A minibinder on an acidic, alanine-lined helical face of peptidyl-tRNA hydrolase

The target was a bacterial peptidyl-tRNA hydrolase, an enzyme that frees tRNA from peptides left attached to it. The chain used here may be one domain of the full protein, and its residues are numbered from the first one shown.

Target sequence: MDVETHDSTPGVKQVIIVNNALKLPKGKLAAQVAHAAVAAFLEADEPVQRDWLADGMPKIVLKADDEEKLLALEALAQAQAIPAYLVADAGKTVLAEGTITCLGLGPAVEDALDALTGDLKLL

The site was mostly helical. Glu43, Glu67, Glu68 and Glu74 gave it a strongly negative character, while Leu71, Ala72, Ala75, Leu76 and Ala79 offered small and greasy surface between the charges. Gln78 added a polar side chain, Leu86 came from a strand, and Asp66 and Ala81 lay in loops. Such a surface can be met in two ways at once: positive or hydrogen-bonding side chains for the acids, and well-sized hydrophobic ones for the alanines and leucines.

The binder was a minibinder of 81 residues, and it met this site with its first and third helices.

Starting binder sequence: SSLSAEERIKEMIKVAPNLYNSLERLLEYKAKKNPGSSFTKEKVRNILEEVKKAFAELIANGGTESDVREVYAEILEEVLQ

Structure prediction before any mutation:
């Protein structure tokens, strides 16, 4: 078995950003993050999807202070053609309908995601 | 590019609405959140009309998807200052 190199394909990951101003119960938070991961994945090109799946679906979960930060990051991601999906609450909870709960970014090249989200803390 | 003008327009019609909608959501949120700020409803409308005009001009002049995203990024940088 040959030694595998990591230089032939840039590393890809996904970044999920939670609206930390919302005090979501853990179960709701987990469901929203899962929604963001799947929906953002579906926006990515097939080769990037395959690489990310083969790498074990690497992802990190970060937090933002408010909805405005999520909207700004989504717009910035769109400017760079980075897969992005805003998850909105459907109004079946205590949240107002249309409240943005989290943002899924990627899968995409790690450096591009780091440039976009490097100022955010882990959840 | 090897794409015809009509094909380029169709591709940009798919990308441009997504970019426009993202900016619209951000600007409308800023206007609602900060009613005493410079982001009045009138200013938001004016920014969005200028974006539509800029995208239409790029498409009419043979601009690419990359050109549209670059103009969009410049607008975002100003909005986010």

On helix 1 of the binder, Leu19 lay against target Gln78, Ser22 hydrogen-bonded to Glu74 and touched Ala75, and Arg25 formed a salt bridge with Glu74 while resting on Leu86. Leu26 covered Leu71 and Ala72, Tyr29 covered Glu67, Glu68 and Leu71, and Lys30 paired with Glu68. On helix 3, Arg69 hydrogen-bonded to the backbone of Gln78 and lay over Ala79 and Ala81, Tyr72 met Ala79, Leu76 met Ala75 and Leu76 of the target, and Leu80 met that same target leucine. Each change in binding, like each structure, was a computed prediction and not a measurement. Every trial altered the working design, the best predicted binder up to that point.

Trial 1 made the change L76Y on helix 3 of the binder, and predicted affinity was far lower. The original leucine had sat against Ala75 and Leu76 of the target. With tyrosine, the model settled on no dependable arrangement, so the new contacts cannot be read. A likely reason is size: tyrosine is much bulkier than leucine, and this spot may have had no room for it. The working design kept Leu76.

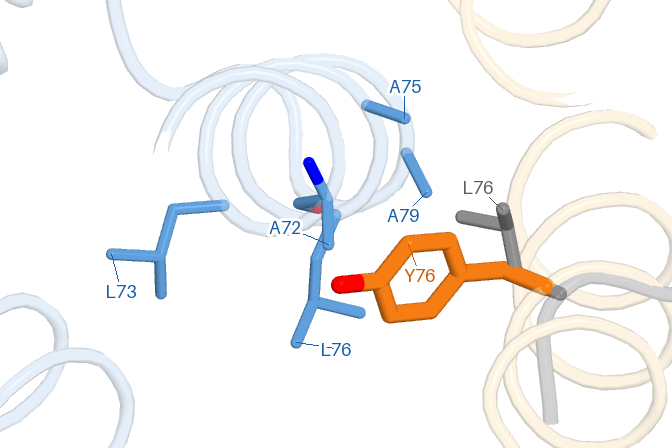
Close-up of L76Y, with the old side chain in gray, the new one in orange and target residues, including Ala75 and Leu76, in blue. Here and below, any dashes link polar atoms that lie close in one sampled model; the text goes by what most predictions agree on, which may be fewer bonds.

Trial 2 combined L19F/R25Y, both on helix 1, and the pair was a far poorer predicted binder. Phe19 still lay against Gln78, as Leu19 had. At position 25 the arginine had paired with Glu74 and rested on Leu86, whereas the tyrosine turned to Val94 and Leu95. Binder Tyr72 also picked up contact with Gln78. Leaving the Glu74 and Leu86 area may have contributed to the loss, but the two changes were made together and their shares cannot be separated. Neither was kept.

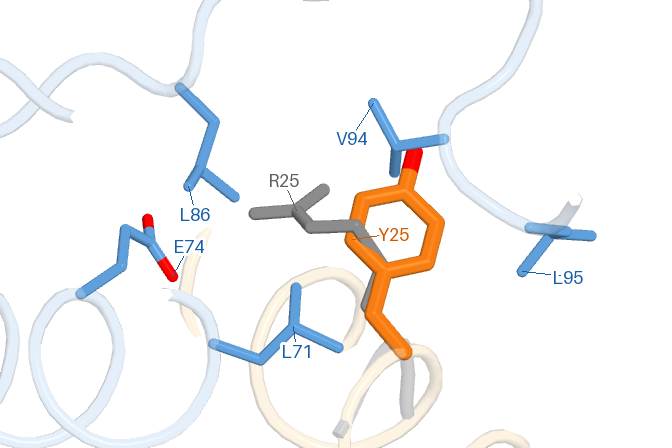
Close-up of R25Y, with target residues Glu74, Leu86, Val94 and Leu95 among those drawn.

Trial 3 made the change R69Q on helix 3, and predicted binding was reduced. Arg69 had hydrogen-bonded to the backbone of Gln78 and covered Ala79 and Ala81. Gln69 kept only faint contact with all three, although Arg25 gained contact with Leu71. Glutamine is polar too, but it is shorter, which probably left it less able to span this stretch of the target. Arg69 stayed.

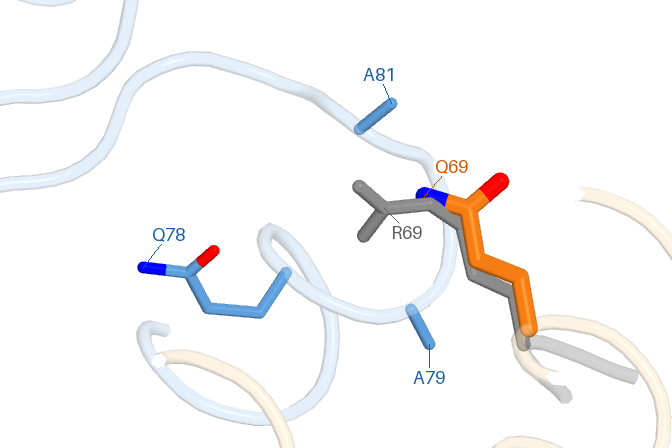
Close-up of R69Q beside target residues Gln78, Ala79 and Ala81.

Trial 4 made the change L26M on helix 1, and the result was inferior by the score that predicted binding. Methionine covered Leu71 and Ala72 just as leucine had, and Arg25 even gained contact with Leu71. The listed contacts therefore do not explain the loss. The working design kept Leu26.

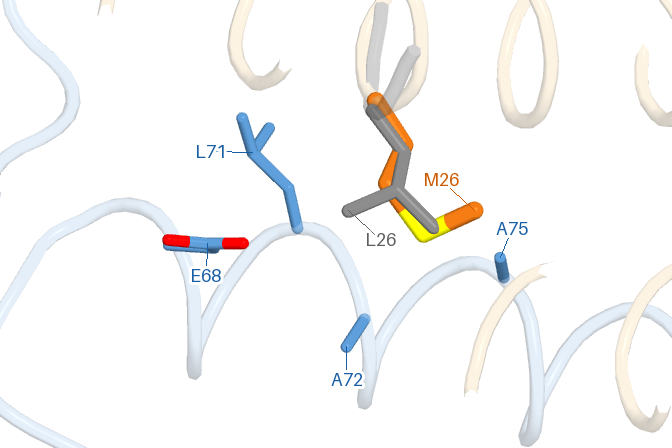
Close-up of L26M, with target residues Leu71 and Ala72 among those drawn.

Trial 5 made the change L80I near the end of helix 3, and predicted affinity was essentially unchanged. Leu80 had rested on Leu76 of the target; Ile80 did the same and reached Ala72 as well. The two side chains are equally greasy and similar in size, which fits the near tie. With no clear gain, leucine was retained.

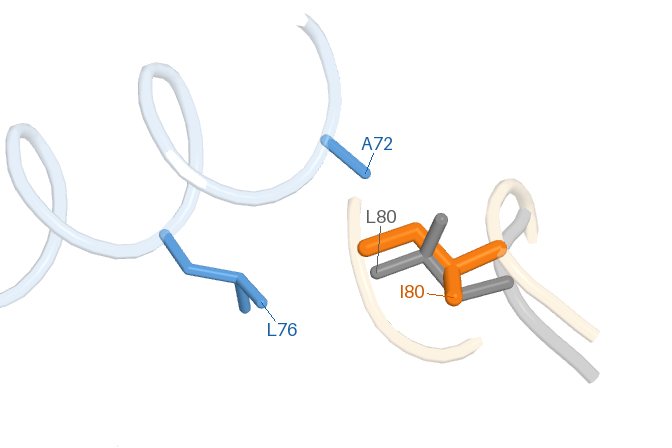
Close-up of L80I beside target residues Ala72 and Leu76.

Trial 6 made the change N34Y in the loop after helix 1, and predicted affinity increased. Asn34 had made no steady contact with the target. Tyr34 formed a hydrogen bond with Glu68 and also lay against it. A larger side chain that still carries a polar group probably let the loop take part in the interface. N34Y was carried forward into the working design.

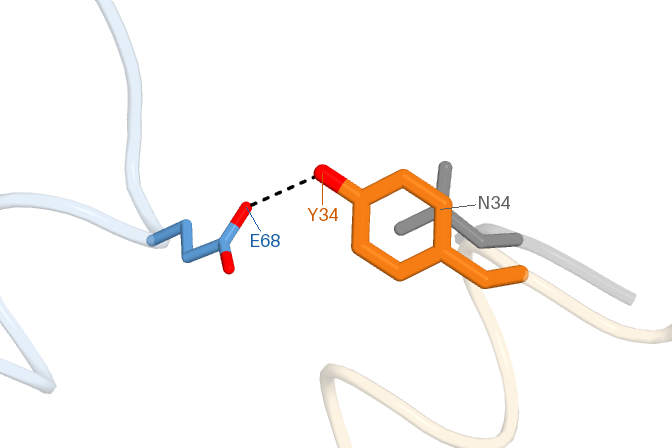
Close-up of N34Y beside target residue Glu68.

Trial 7 made the change L19H on helix 1, and predicted affinity was far lower. Leu19 had lain firmly against Gln78, while His19 made only glancing contact with it. Arg69 also lost its hydrogen bond to the backbone of Gln78, and the contact that Tyr72 gained with Ala75 did not make up the difference. Histidine is more polar than leucine, so it was probably a weaker hydrophobic partner here. Leu19 remained.

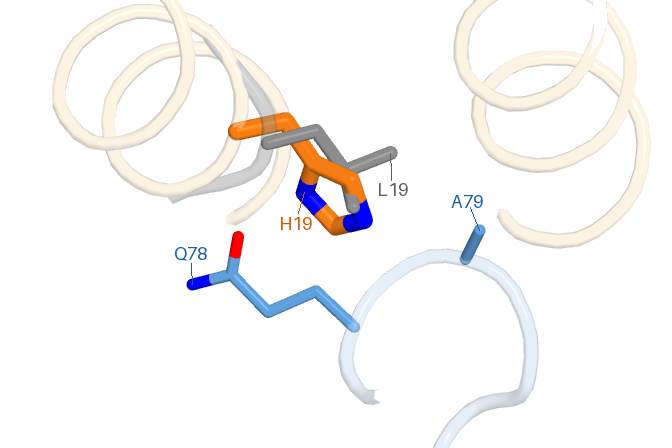
Close-up of L19H beside target residues Gln78 and Ala79.

Trial 8 made the change R25M on helix 1, and predicted binding was about the same. In the working design of that moment, Arg25 rested on Leu71 and Leu86, and its salt bridge with Glu74 was not among the steady contacts. Met25 rested on the same two leucines. Methionine is long and hydrophobic, so it could plausibly replace the greasy part of arginine's role without its charge. Arginine was kept.

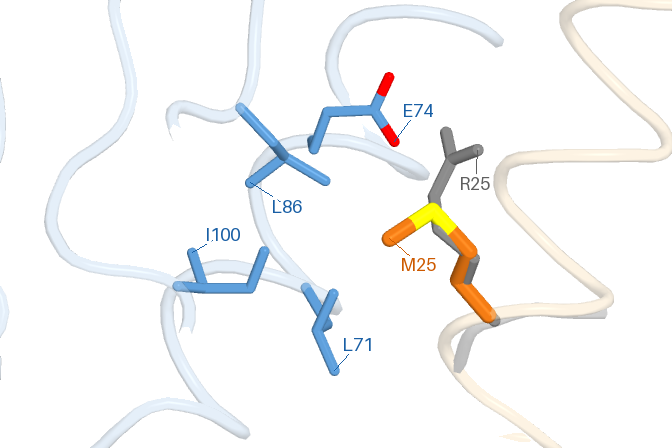
Close-up of R25M, with target residues Leu71, Glu74 and Leu86 among those drawn.

Trial 9 made the change L26F on helix 1, and the variant was a poorer predicted binder. Phenylalanine touched Leu71 and Ala72, exactly the residues that leucine had touched. As with methionine at this position, the contacts give no reason for the drop. Leu26 stayed in place.

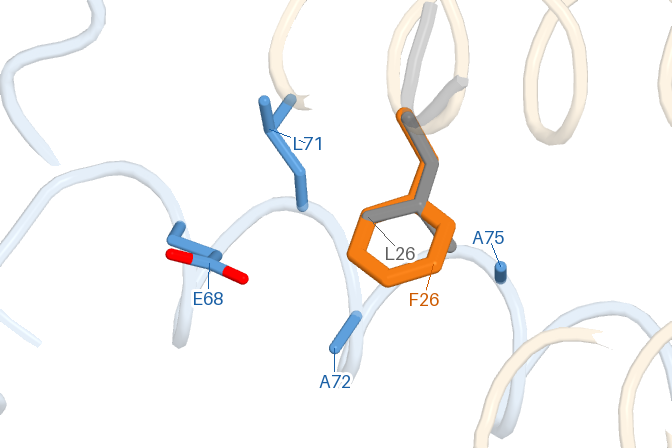
Close-up of L26F, with target residues Leu71 and Ala72 among those drawn.

Trial 10 combined R25G on helix 1 with R69A on helix 3, and predicted affinity fell by a large margin. Arg25 had rested on Leu71 and Leu86, and Arg69 had held the backbone of Gln78 and covered Ala79 and Ala81. The model found no trustworthy placement for the variant, so no new contacts can be described. Both replacements are far smaller than arginine, and the loss of reach on two helices is a plausible cause, though the trial does not show which mattered more. Both arginines were retained.

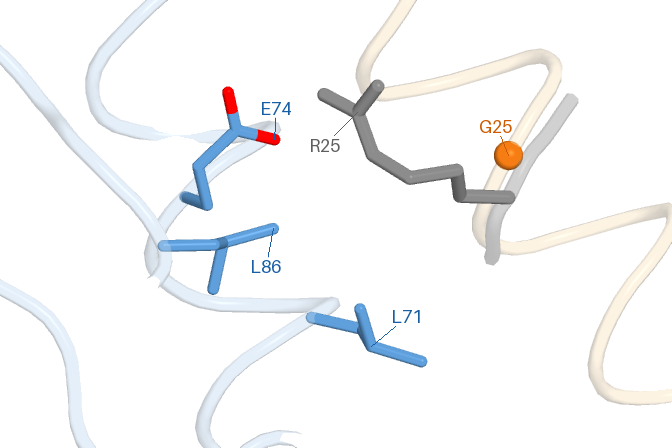
Close-up of R25G, with the variant laid onto the earlier design's pose, near target residues Leu71, Glu74 and Leu86.

Trial 11 made the change Y29Q on helix 1, and predicted binding was reduced. Tyr29 had spread over Glu67, Glu68 and Leu71. Gln29 still touched Glu68 and Leu71 but not Glu67, and the neighboring Tyr34 no longer lay against Glu68. Glutamine has no aromatic ring and covers less surface, which may be why it served less well. The tyrosine was kept.

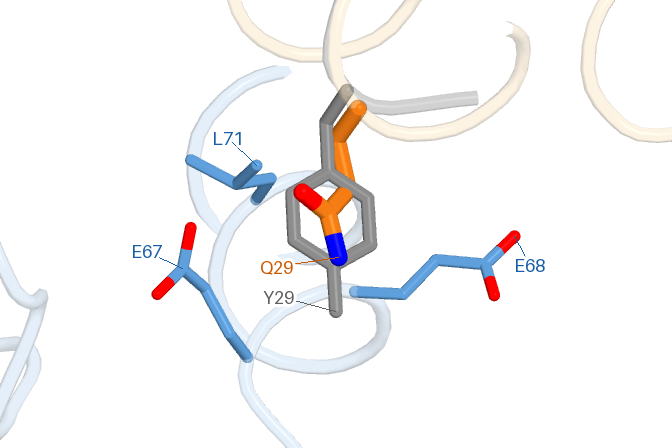
Close-up of Y29Q beside target residues Glu67, Glu68 and Leu71.

Trial 12 combined A5R/L19Q, both on helix 1, and the pair was inferior by the score for predicted binding. Position 5 made no steady contact with the target as either alanine or arginine. At position 19, the leucine's firm contact with Gln78 became a faint one. Tyr72 gained contact with Ala75 and Gln78, including a hydrogen bond to the backbone of Ala75, yet the total was still worse. Weaker hydrophobic contact from Gln19 is a reasonable suspect, but this pair alone could not prove it. Neither change was adopted.

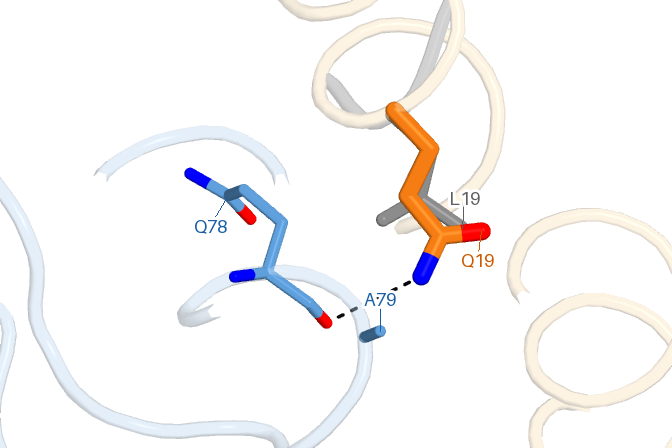
Close-up of L19Q beside target residues Gln78 and Ala79.

Trial 13 made the change N18K on helix 1, and the variant was a better predicted binder. Asn18 had only grazed Gln78. Lys18 instead formed a salt bridge with Glu43, an acid that no binder residue had been using. The attraction between opposite charges probably accounts for the gain. N18K joined N34Y in the working design.

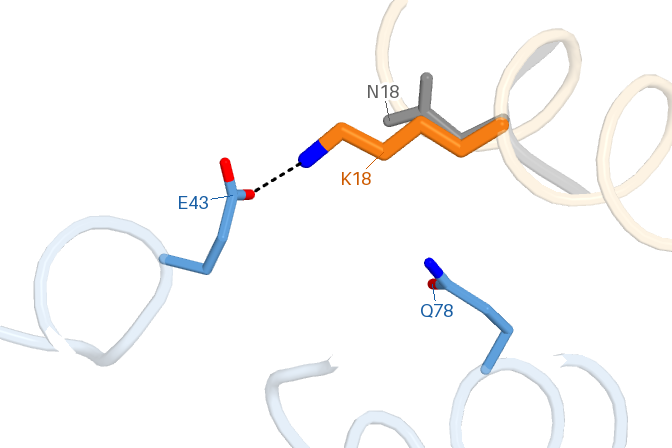
Close-up of N18K beside target residues Glu43 and Gln78.

Trial 14 made the change L19Q with nothing else altered, and predicted affinity decreased. Gln19 touched Gln78 only faintly. Leu26 lost its contact with Ala72, and Arg69 lost its hydrogen bond to the backbone of Gln78. Tyr72 gained contact with Gln78 and a hydrogen bond to the backbone of Ala75, but these did not compensate. This trial isolated the change at position 19, and its result agrees with a preference for a hydrophobic side chain over a polar one. Leu19 was kept.

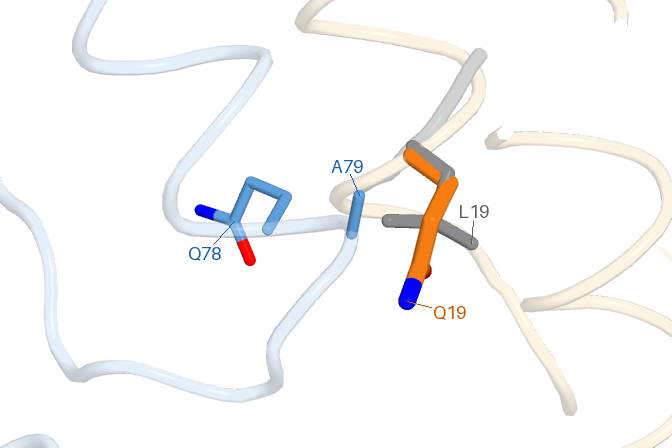
Close-up of L19Q in the design carrying Lys18, beside target residues Gln78 and Ala79.

Trial 15 combined V68L/Y72L, both on helix 3, and predicted affinity was higher. Position 68 had no steady contact with the target before or after. Tyr72 had rested on Ala79, while Leu72 rested on both Gln78 and Ala79, and Leu80 gained contact with Ala72. The compact, greasy leucine at position 72 may have suited this surface better, but the changes came together, so the credit cannot be assigned. Both were carried forward.

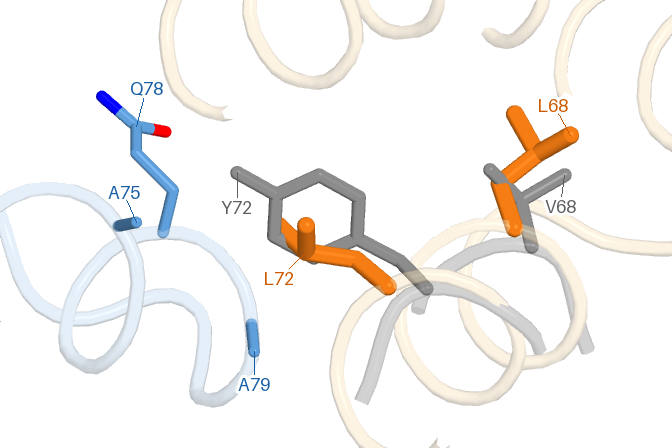
Close-up of Y72L and V68L, with target residues Ala75, Gln78 and Ala79.

Trial 16 made the change L72I on helix 3, and predicted binding was about equal. Ile72 kept its contact with Ala79 but not the one with Gln78, and Ser22 lost its hydrogen bond to Glu74. Those losses would suggest a weaker interface, yet the prediction showed no clear drop, and the contacts do not say why. Leu72 was retained.

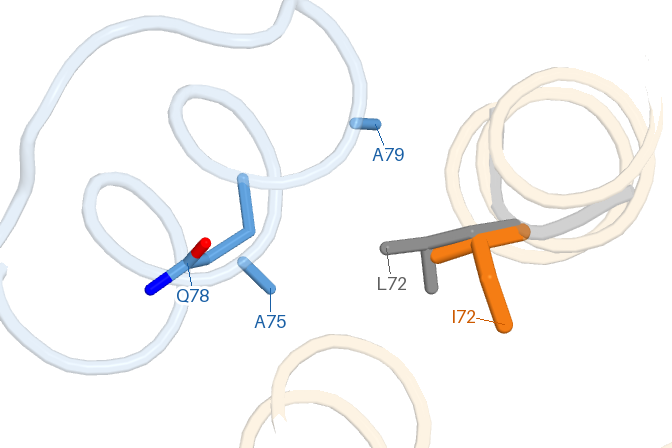
Close-up of L72I beside target residues Ala75, Gln78 and Ala79.

Trial 17 combined K18H on helix 1 with Y34H in the following loop, and predicted affinity was nearly the same. His18 made no steady contact, so the salt bridge with Glu43 was gone. His34 kept the hydrogen bond to Glu68 but no longer lay against it, while Lys30 gained contact with that glutamate. The retained hydrogen bond may have helped to hold the level, though the pair does not reveal whether one change offset the other. Lys18 and Tyr34 stayed.

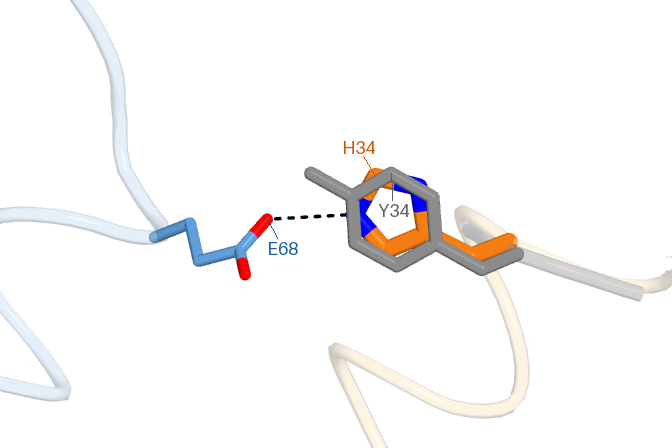
Close-up of Y34H beside target residue Glu68.

Trial 18 combined L19Q/K30L, both on helix 1, and the pair was a far poorer predicted binder. Leu19 had lain against Gln78, and Lys30 had paired with Glu68. No reliable arrangement emerged for the variant, so its contacts are unknown. Removing a hydrophobic contact and a favorable charge pair together is a likely cause, but their separate costs were not tested here. The working design was left as it was.

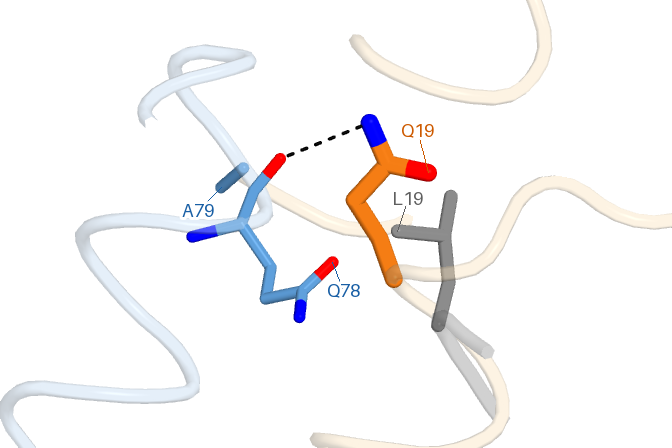
Close-up of L19Q, from the pair with K30L, beside target residues Gln78 and Ala79.

The best predicted binder overall was therefore the design from trial 15, which carried N18K, N34Y, V68L and Y72L. Its predicted affinity was far higher than that of the starting binder, and its modelled interface was confident.

Final binder sequence: SSLSAEERIKEMIKVAPKLYNSLERLLEYKAKKYPGSSFTKEKVRNILEEVKKAFAELIANGGTESDLREVLAEILEEVLQ

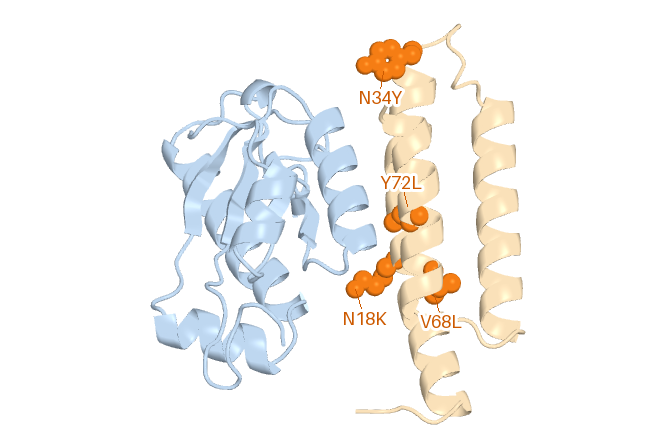
The whole final complex, with the target in pale blue, the binder in pale orange and the side chains that differ from the start shown as orange spheres.

What this target wants from a binder, as far as the predictions favor anything, is a hydrophobic core with polar and positive partners for the acids around it. At position 19, they favor leucine against Gln78: histidine and glutamine each scored worse alone, while phenylalanine was tried only alongside another change. Position 26 favors leucine over methionine or phenylalanine, for reasons the contacts do not show. Position 76 favors a side chain no bulkier than leucine, judging from the one tyrosine tried. Positions 72 and 80 appear more tolerant, since leucine and isoleucine were about equal at each.

Around that core, the predictions favor a long side chain at position 69 that can reach the backbone of Gln78, with arginine better than glutamine. An aromatic tyrosine at position 29 was preferred to glutamine. Position 34 rewards a side chain that can hydrogen-bond to Glu68; tyrosine did this well, and histidine may serve too. Lysine at 18 can pair with Glu43, although the histidine pair suggests that this bridge is not indispensable. Lysine at 30 suits Glu68, but its replacement was never tested alone. At position 25, arginine and methionine were about equal, so length and contact with Leu71 and Leu86 may matter more than charge.

The changes to avoid first are polar replacements at position 19 and a bulky ring at position 76. Cutting back the arginines at 25 and 69 together is also disfavored, though the share of each remains unknown. The benefit of V68L/Y72L likewise belongs to the pair until each change is tried by itself.